Mutational analysis of a nanobody designed against a Vibrio NADAR domain-containing protein

Target, a NADAR domain-containing protein from Vibrio: MLITENFVFFYDKSEVYSQQSKHGFTYKGFKFKSAEHWMMFHKARIMILGASSTMKDVFEFMRMHPKCLFRKILDAKTPQAAKMLGRDVKPYSEEVWKENREDVVFYGNLLKFQQNKVCSESMATVGTKQFVEAAKNDLNWGVGLDEKNPKILNPKNWVGLNLLGKQLDRVNQVLFINPVSVEIPY

Starting nanobody (VHH): EVQLQESGGGLVQAGGSLRLSCAASGRTSNIYLMGWFRQAPGKEREFVAEITWRGGSTYYADSVKGRFTISRDNAKNTVYLQMNSLKPEDTAVYYCAALLIKRGVKTYWGQGTQVTVSS

The two are predicted to dock like this:
């Protein structure tokens, strides 16, 4: 983790800001082992059941289809296993996923940071710094540079969208900068 | 808006066979899977078998695996349960179920058909 005047650069899966950190959380009776499990679970929900579907719909689906992808994702032992299961979602629409993925990641990290004291205490120290995922191989969620590359210090060199960093900025905003209650719509 | 009609139940001797049918009518375009559940007197309804409408993937309860086969005819909106090597423990009312996905998830049930397996 590299902290500058304006930025928090993170990458390593052991860091509290990583989707693959071991910080689990619960929602409406479901236990998610990581933010990555949450992301893949809701990718499956949106693609299979529709973007307007709820956790009640998922519960009914799992009751009637006990060996479904939702069960496999929840039971996946590692965030990487959950990620691989999420690649198998069918049907799949890139357009629908792009419309929903940012809010999905935001809500998952909101729950993660609310329910894990280690995570919330770390974020509480950041102030108004912006989060940056230093993932050289991810042009959507990261900036396309690793934290050891000195070019990462200048935002003009970023070639990725930094979508994870942006959702962590949203979590910081609603938990610490301007605290508000957030309702998850599913 | 989906109605399910089971048929094919009856009385059969142990070791015998029966074939159940379930015809779906109404707004069937959103069927995701169909399956069979059963309920013996004084017991809770239990899962027996299911088949997905697209891809045709099948799943069975352990108690019936190897003896029962679920199949479908999408053109007729019908699911079948071939029951072989029947045992007295298979005696129950068999219910067809359809799981639909449209603006959420909804399950529809048939009225049930009695299967009685005698010694």

The site on the target comprises helical residues I48, L49, D57, E60, F61, R63 and M64, together with loop residues H65, P66 and K67. Numbering is sequential along each chain and follows no antibody scheme. All structures and changes in binding described here are computed, and none has been confirmed by measurement.

In the starting model, nanobody Y32 (CDR1) and L99, I101 and V105 (CDR3) cover the hydrophobic group of target I48, L49 and F61. Nanobody L99, T107 and framework residues F37 and W109 surround target M64, while nanobody L33, E50 and Y59 meet target H65. Each variant is compared with the parent sequence, the best design up to that point, and all mutations are in the nanobody.

(1) With L33I+A97D, predicted affinity falls sharply. In the parent, CDR1 residue L33 rests against target H65, and CDR3 residue A97 grazes target M64. The variant cannot be placed reliably on the target, so its contacts are unknown. Aspartate may bring an unpaired charge to the nonpolar surroundings of M64, and isoleucine may fit H65 less well, but the two effects cannot be separated.

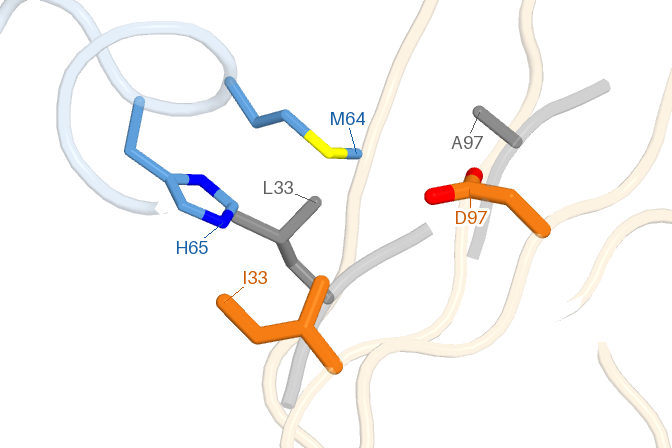
L33I+A97D near target M64 and H65, with old side chains in gray, new ones in orange and target residues in blue. Each close-up shows one of several predicted models, with close polar atoms joined by dashes; only those that persist from model to model count as bonds in the text.

(2) Y32W+E50Y gives a large predicted loss. Y32 normally lies against target I48 and F61, while E50 in CDR2 both touches and hydrogen-bonds to target H65. No dependable complex emerges for the variant. Both replacements add bulk, and one removes the carboxylate that partners the histidine, so crowding and a lost hydrogen bond are both plausible causes.

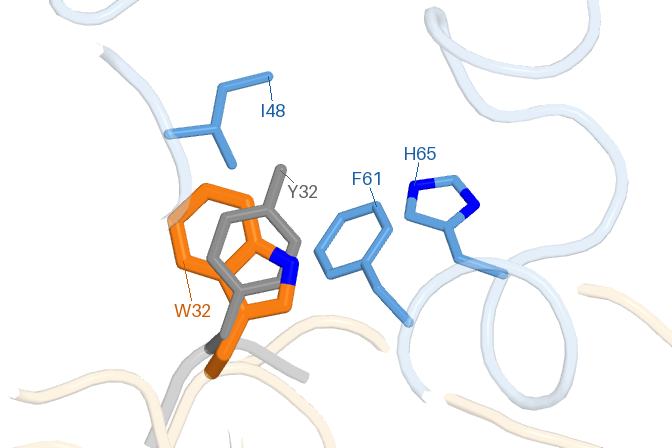
Y32W with target I48, F61 and H65.

(3) Predicted affinity drops steeply for G104N+V105K. G104 only brushes target D57, but its CDR3 neighbor V105 contacts target L49, D57, E60 and F61 and forms a backbone hydrogen bond to D57. The variant's binding mode is uncertain. Although lysine might seem suited to the two acidic residues, this position probably needs a compact nonpolar group against L49 and F61. Losing the flexibility of glycine could also contribute.

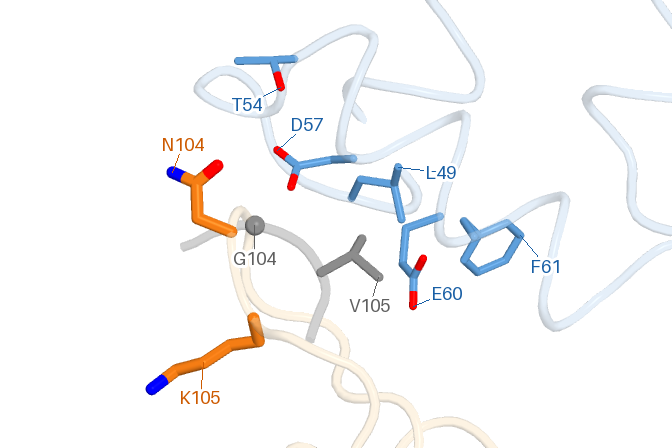
G104N+V105K laid onto the parent's pose, with target L49, T54, D57, E60 and F61.

(4) The pair Y32R+L99N produces a large predicted loss. Both original residues touch target F61, with Y32 also reaching target I48 and L99 reaching target M64. Charged and polar replacements would be expected to cover this hydrophobic surface poorly, although there is no reliable model of the variant to show which matters more.

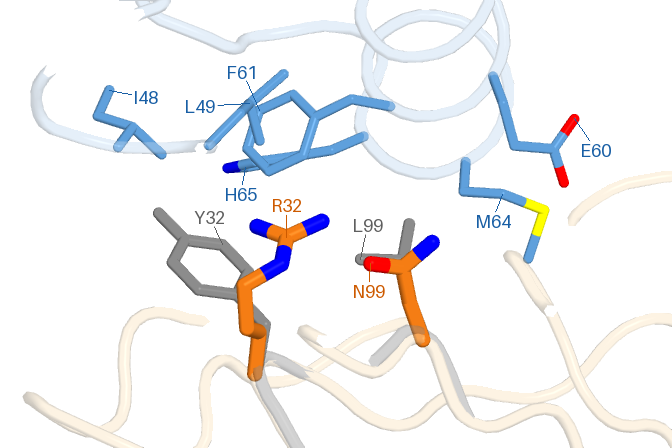
Y32R+L99N superimposed on the parent's pose, with target I48, L49, E60, F61, M64 and H65.

(5) With R103G, predicted affinity rises. R103 in CDR3 has no persistent contact with the target, and the glycine makes only a glancing one with target S52, so the contacts do not explain the gain. Glycine may let the loop settle more easily between I101 and V105, or removing a long, charged side chain may itself help. R103G is carried forward into the parent sequence.

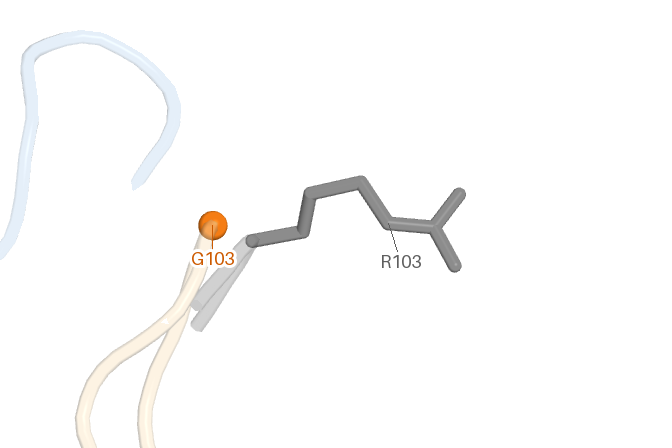
R103G, with no target residue close enough to be drawn.

(6) L33Y+V105K lowers predicted affinity greatly. The mutations alter both the L33 contact with target H65 and the V105 contacts with target L49, D57, E60 and F61, and no trustworthy arrangement replaces them. V105K has now appeared in two large predicted losses, consistent with a need for a nonpolar residue. Neither variant isolates it, however, and here the tyrosine could also crowd H65.

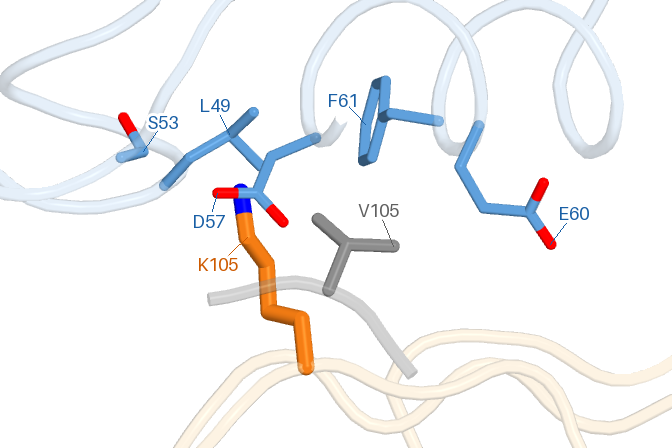
V105K laid onto the parent's pose, with target L49, S53, D57, E60 and F61.

(7) The single mutation I101P causes a large predicted loss. I101 sits against target L49 and F61, whereas the proline variant has no well-defined position on the target. Proline offers less hydrophobic reach and restricts the backbone, so it may both uncover these residues and distort CDR3.

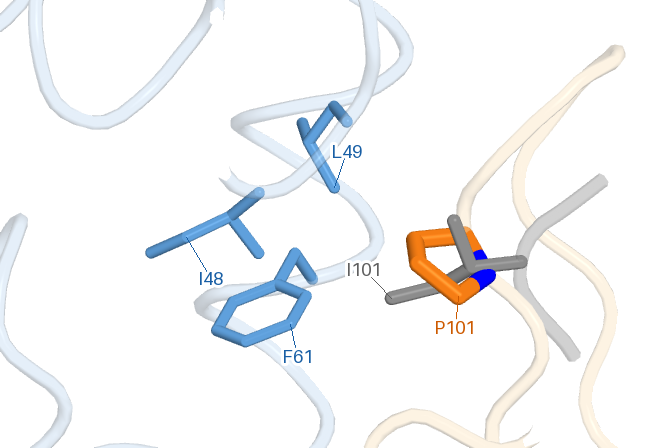
I101P beside target I48, L49 and F61.

(8) T107V leaves predicted affinity essentially unchanged. T107 in CDR3 hydrogen-bonds to target E60 and leans on target M64. Valine, which has a similar shape but no hydroxyl, keeps the M64 contact and gives up the hydrogen bond. Nanobody V105 also loses its contact with target F61. The hydrogen bond therefore appears dispensable, perhaps because water can satisfy E60 instead. The parent sequence retains T107.

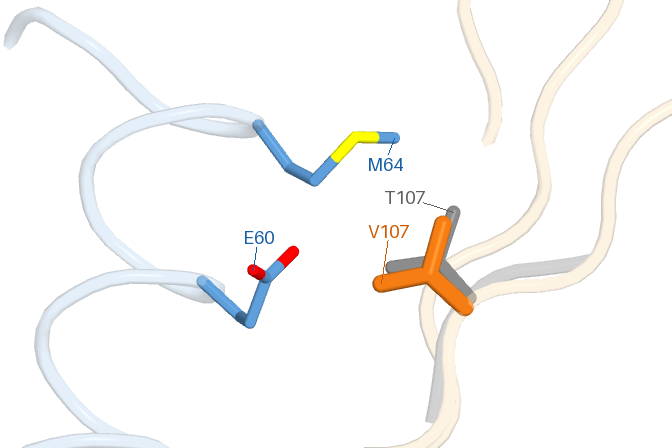
T107V with target E60 and M64.

(9) For Y59F+L99I, predicted affinity falls far below that of the parent. Y59 in CDR2 lies along target H65 and K67, and L99 bridges target F61 and M64. The new contacts cannot be assigned with confidence. Both mutations are conservative, one removing a hydroxyl and the other moving a methyl branch, and this variant alone cannot distinguish their effects.

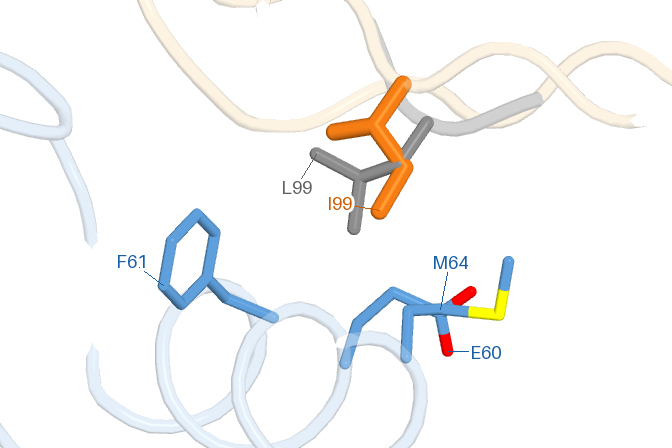
L99I with target E60, F61 and M64.

(10) A large predicted loss follows T107D. The threonine's partners are target E60 and M64, and the aspartate variant yields no credible complex. A carboxylate here would probably repel E60 and sit poorly against the methionine, two problems that the neutral valine avoids.

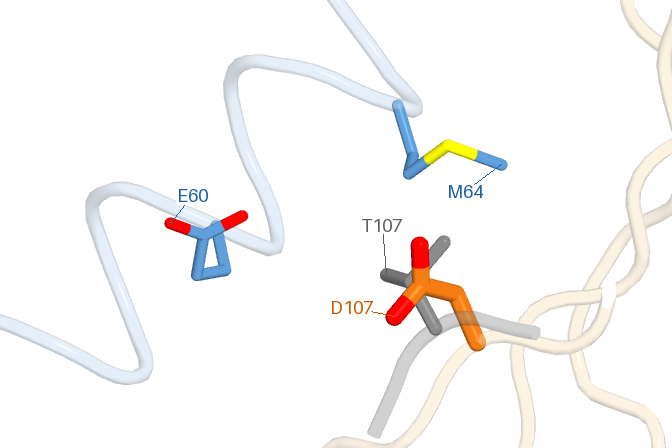
T107D next to target E60 and M64.

(11) L99I on its own reduces predicted affinity severely. Leucine contacts target F61 and M64, while the isoleucine variant cannot be positioned reliably. Because the two residues are isomers, shape is the likely cause: branching next to the backbone may spoil the fit or alter the loop. L99I is thus sufficient to account for variant 9, and the effect of Y59F remains unknown.

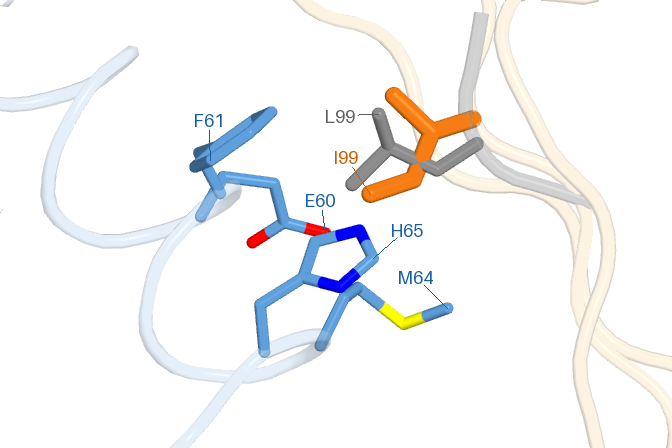
L99I among target E60, F61, M64 and H65.

(12) L99V+G103Y also brings a large predicted loss. In the parent, L99 spans target F61 and M64 and G103 skims target S52; the variant's interface is unresolved. Valine is shorter than leucine and branches next to the backbone like isoleucine, so the result fits the shape preference inferred above. A bulky ring at position 103 may add its own penalty.

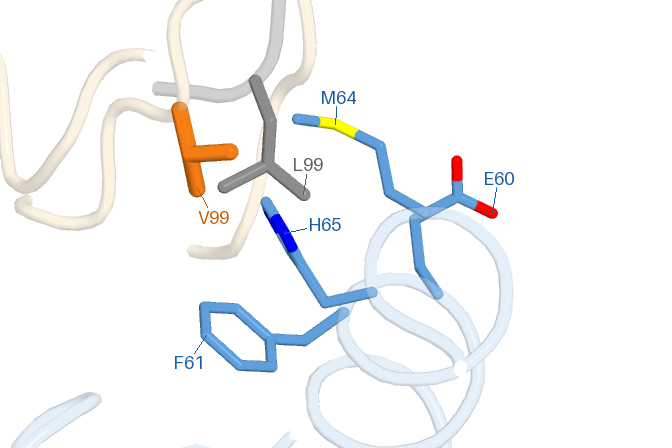
L99V with target E60, F61, M64 and H65.

(13) Predicted affinity falls heavily with Y32R+G103E. In the current parent, Y32 contacts target F61, and G103 lies at the edge of the site by target S52. The variant settles into no convincing orientation. As in variant 4, arginine may be a poor substitute for an aromatic ring against F61, but glutamate could equally undo the benefit of glycine.

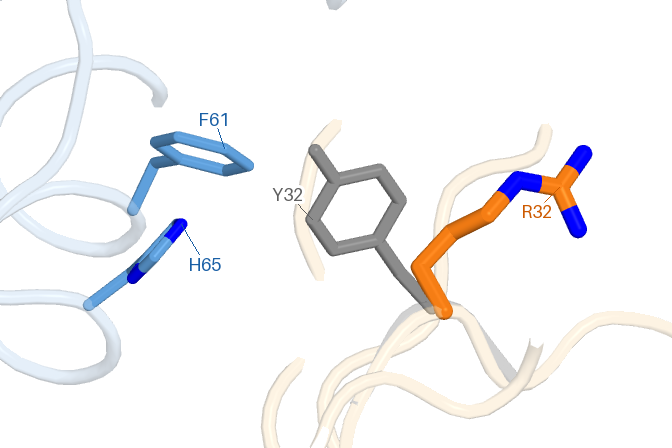
Y32R overlaid on the parent's pose, with target F61 and H65.

(14) Y32F+G104A gives a clear predicted loss, though a smaller one than variant 13. F32 keeps the contact with target F61, and A104 grazes target D57 just as glycine does, so the contacts offer no explanation. The tyrosine hydroxyl, the backbone freedom of G104, or both may matter.

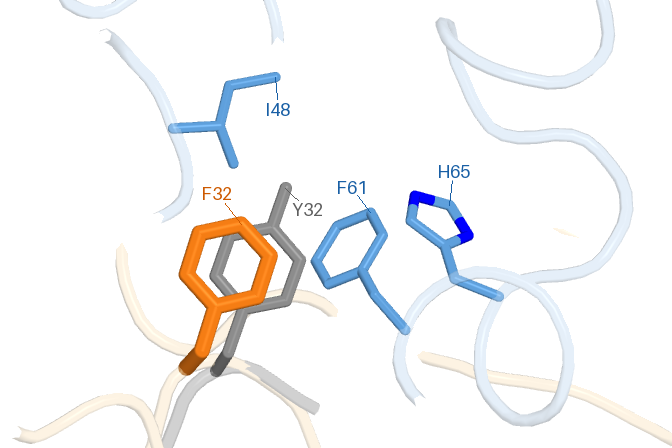
Y32F near target I48, F61 and H65.

(15) With T107R, the predicted loss is large. Arginine could in principle replace the threonine's hydrogen bond to target E60 with a salt bridge, but no reliable complex supports this. Since both charges are disfavored and valine is tolerated, position 107 seems to need a small, neutral side chain against target M64.

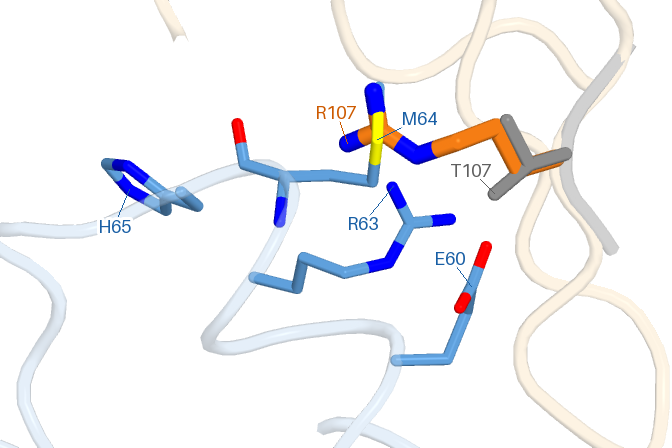
T107R laid onto the parent's pose, with target E60, R63, M64 and H65.

(16) M34I+K102R yields a predicted gain. Neither position 34 in CDR1 nor position 102 in CDR3 makes a lasting target contact before or after mutation, but nanobody I101 now reaches target I48. The effect is probably indirect, through a small adjustment of the loops, and cannot be credited to either mutation alone. Both are carried forward.

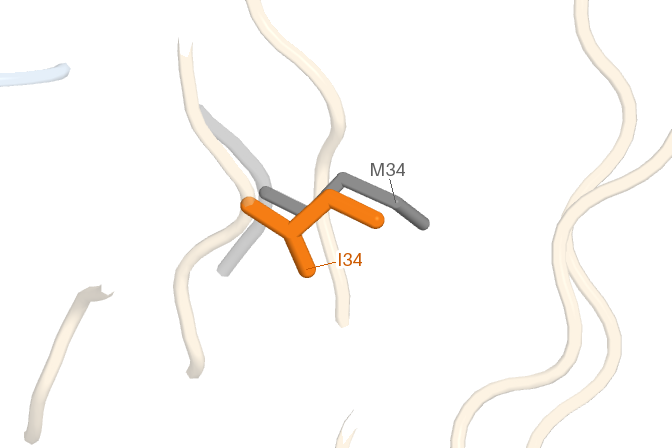
M34I, with no target residue near enough to be shown.

The best design carries M34I+K102R+R103G, and its predicted affinity is far above that of the starting nanobody.

Final nanobody: EVQLQESGGGLVQAGGSLRLSCAASGRTSNIYLIGWFRQAPGKEREFVAEITWRGGSTYYADSVKGRFTISRDNAKNTVYLQMNSLKPEDTAVYYCAALLIRGGVKTYWGQGTQVTVSS

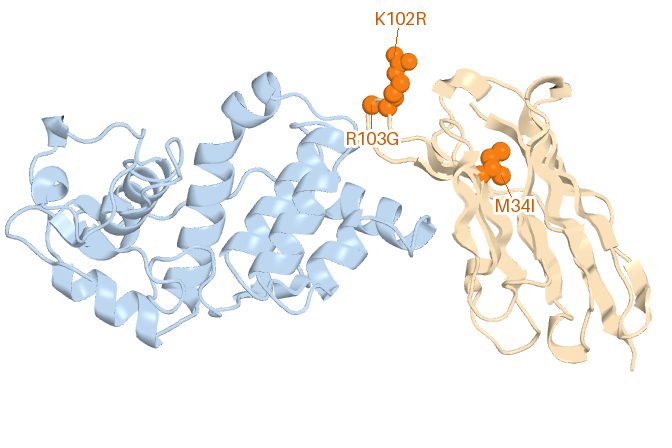
The whole final complex, with the target in pale blue, the nanobody in pale orange and side chains that differ from the start as orange spheres.

The final interface is modelled with confidence and centers on target F61 and M64. The predictions favor closely fitted hydrophobic side chains on the nanobody: leucine specifically at 99 against target F61 and M64, isoleucine at 101 against target I48, L49 and F61, and a small neutral residue at 107, which joins framework F37 and W109 around target M64. They also support keeping a compact valine at 105 and an aromatic tyrosine at 32, although that evidence comes only from paired mutations.

At the target loop, the model places nanobody L33 and Y59 against H65, with nanobody E50 supplying a hydrogen bond. Framework F47 touches target P66, and framework D62 forms a salt bridge with target K67. None of these positions is tested alone, so their individual importance is uncertain.

The predictions disfavor charge at 107, proline at 101, branching next to the backbone at 99, and probably charged or polar replacements at 32, 99 and 105. Nearby acidic target residues are not sufficient reason to add a positive charge. The favored approach is to preserve the hydrophobic contacts and vary neighboring loop positions that have little direct contact with the target, as with G103 and the I34 and R102 pair.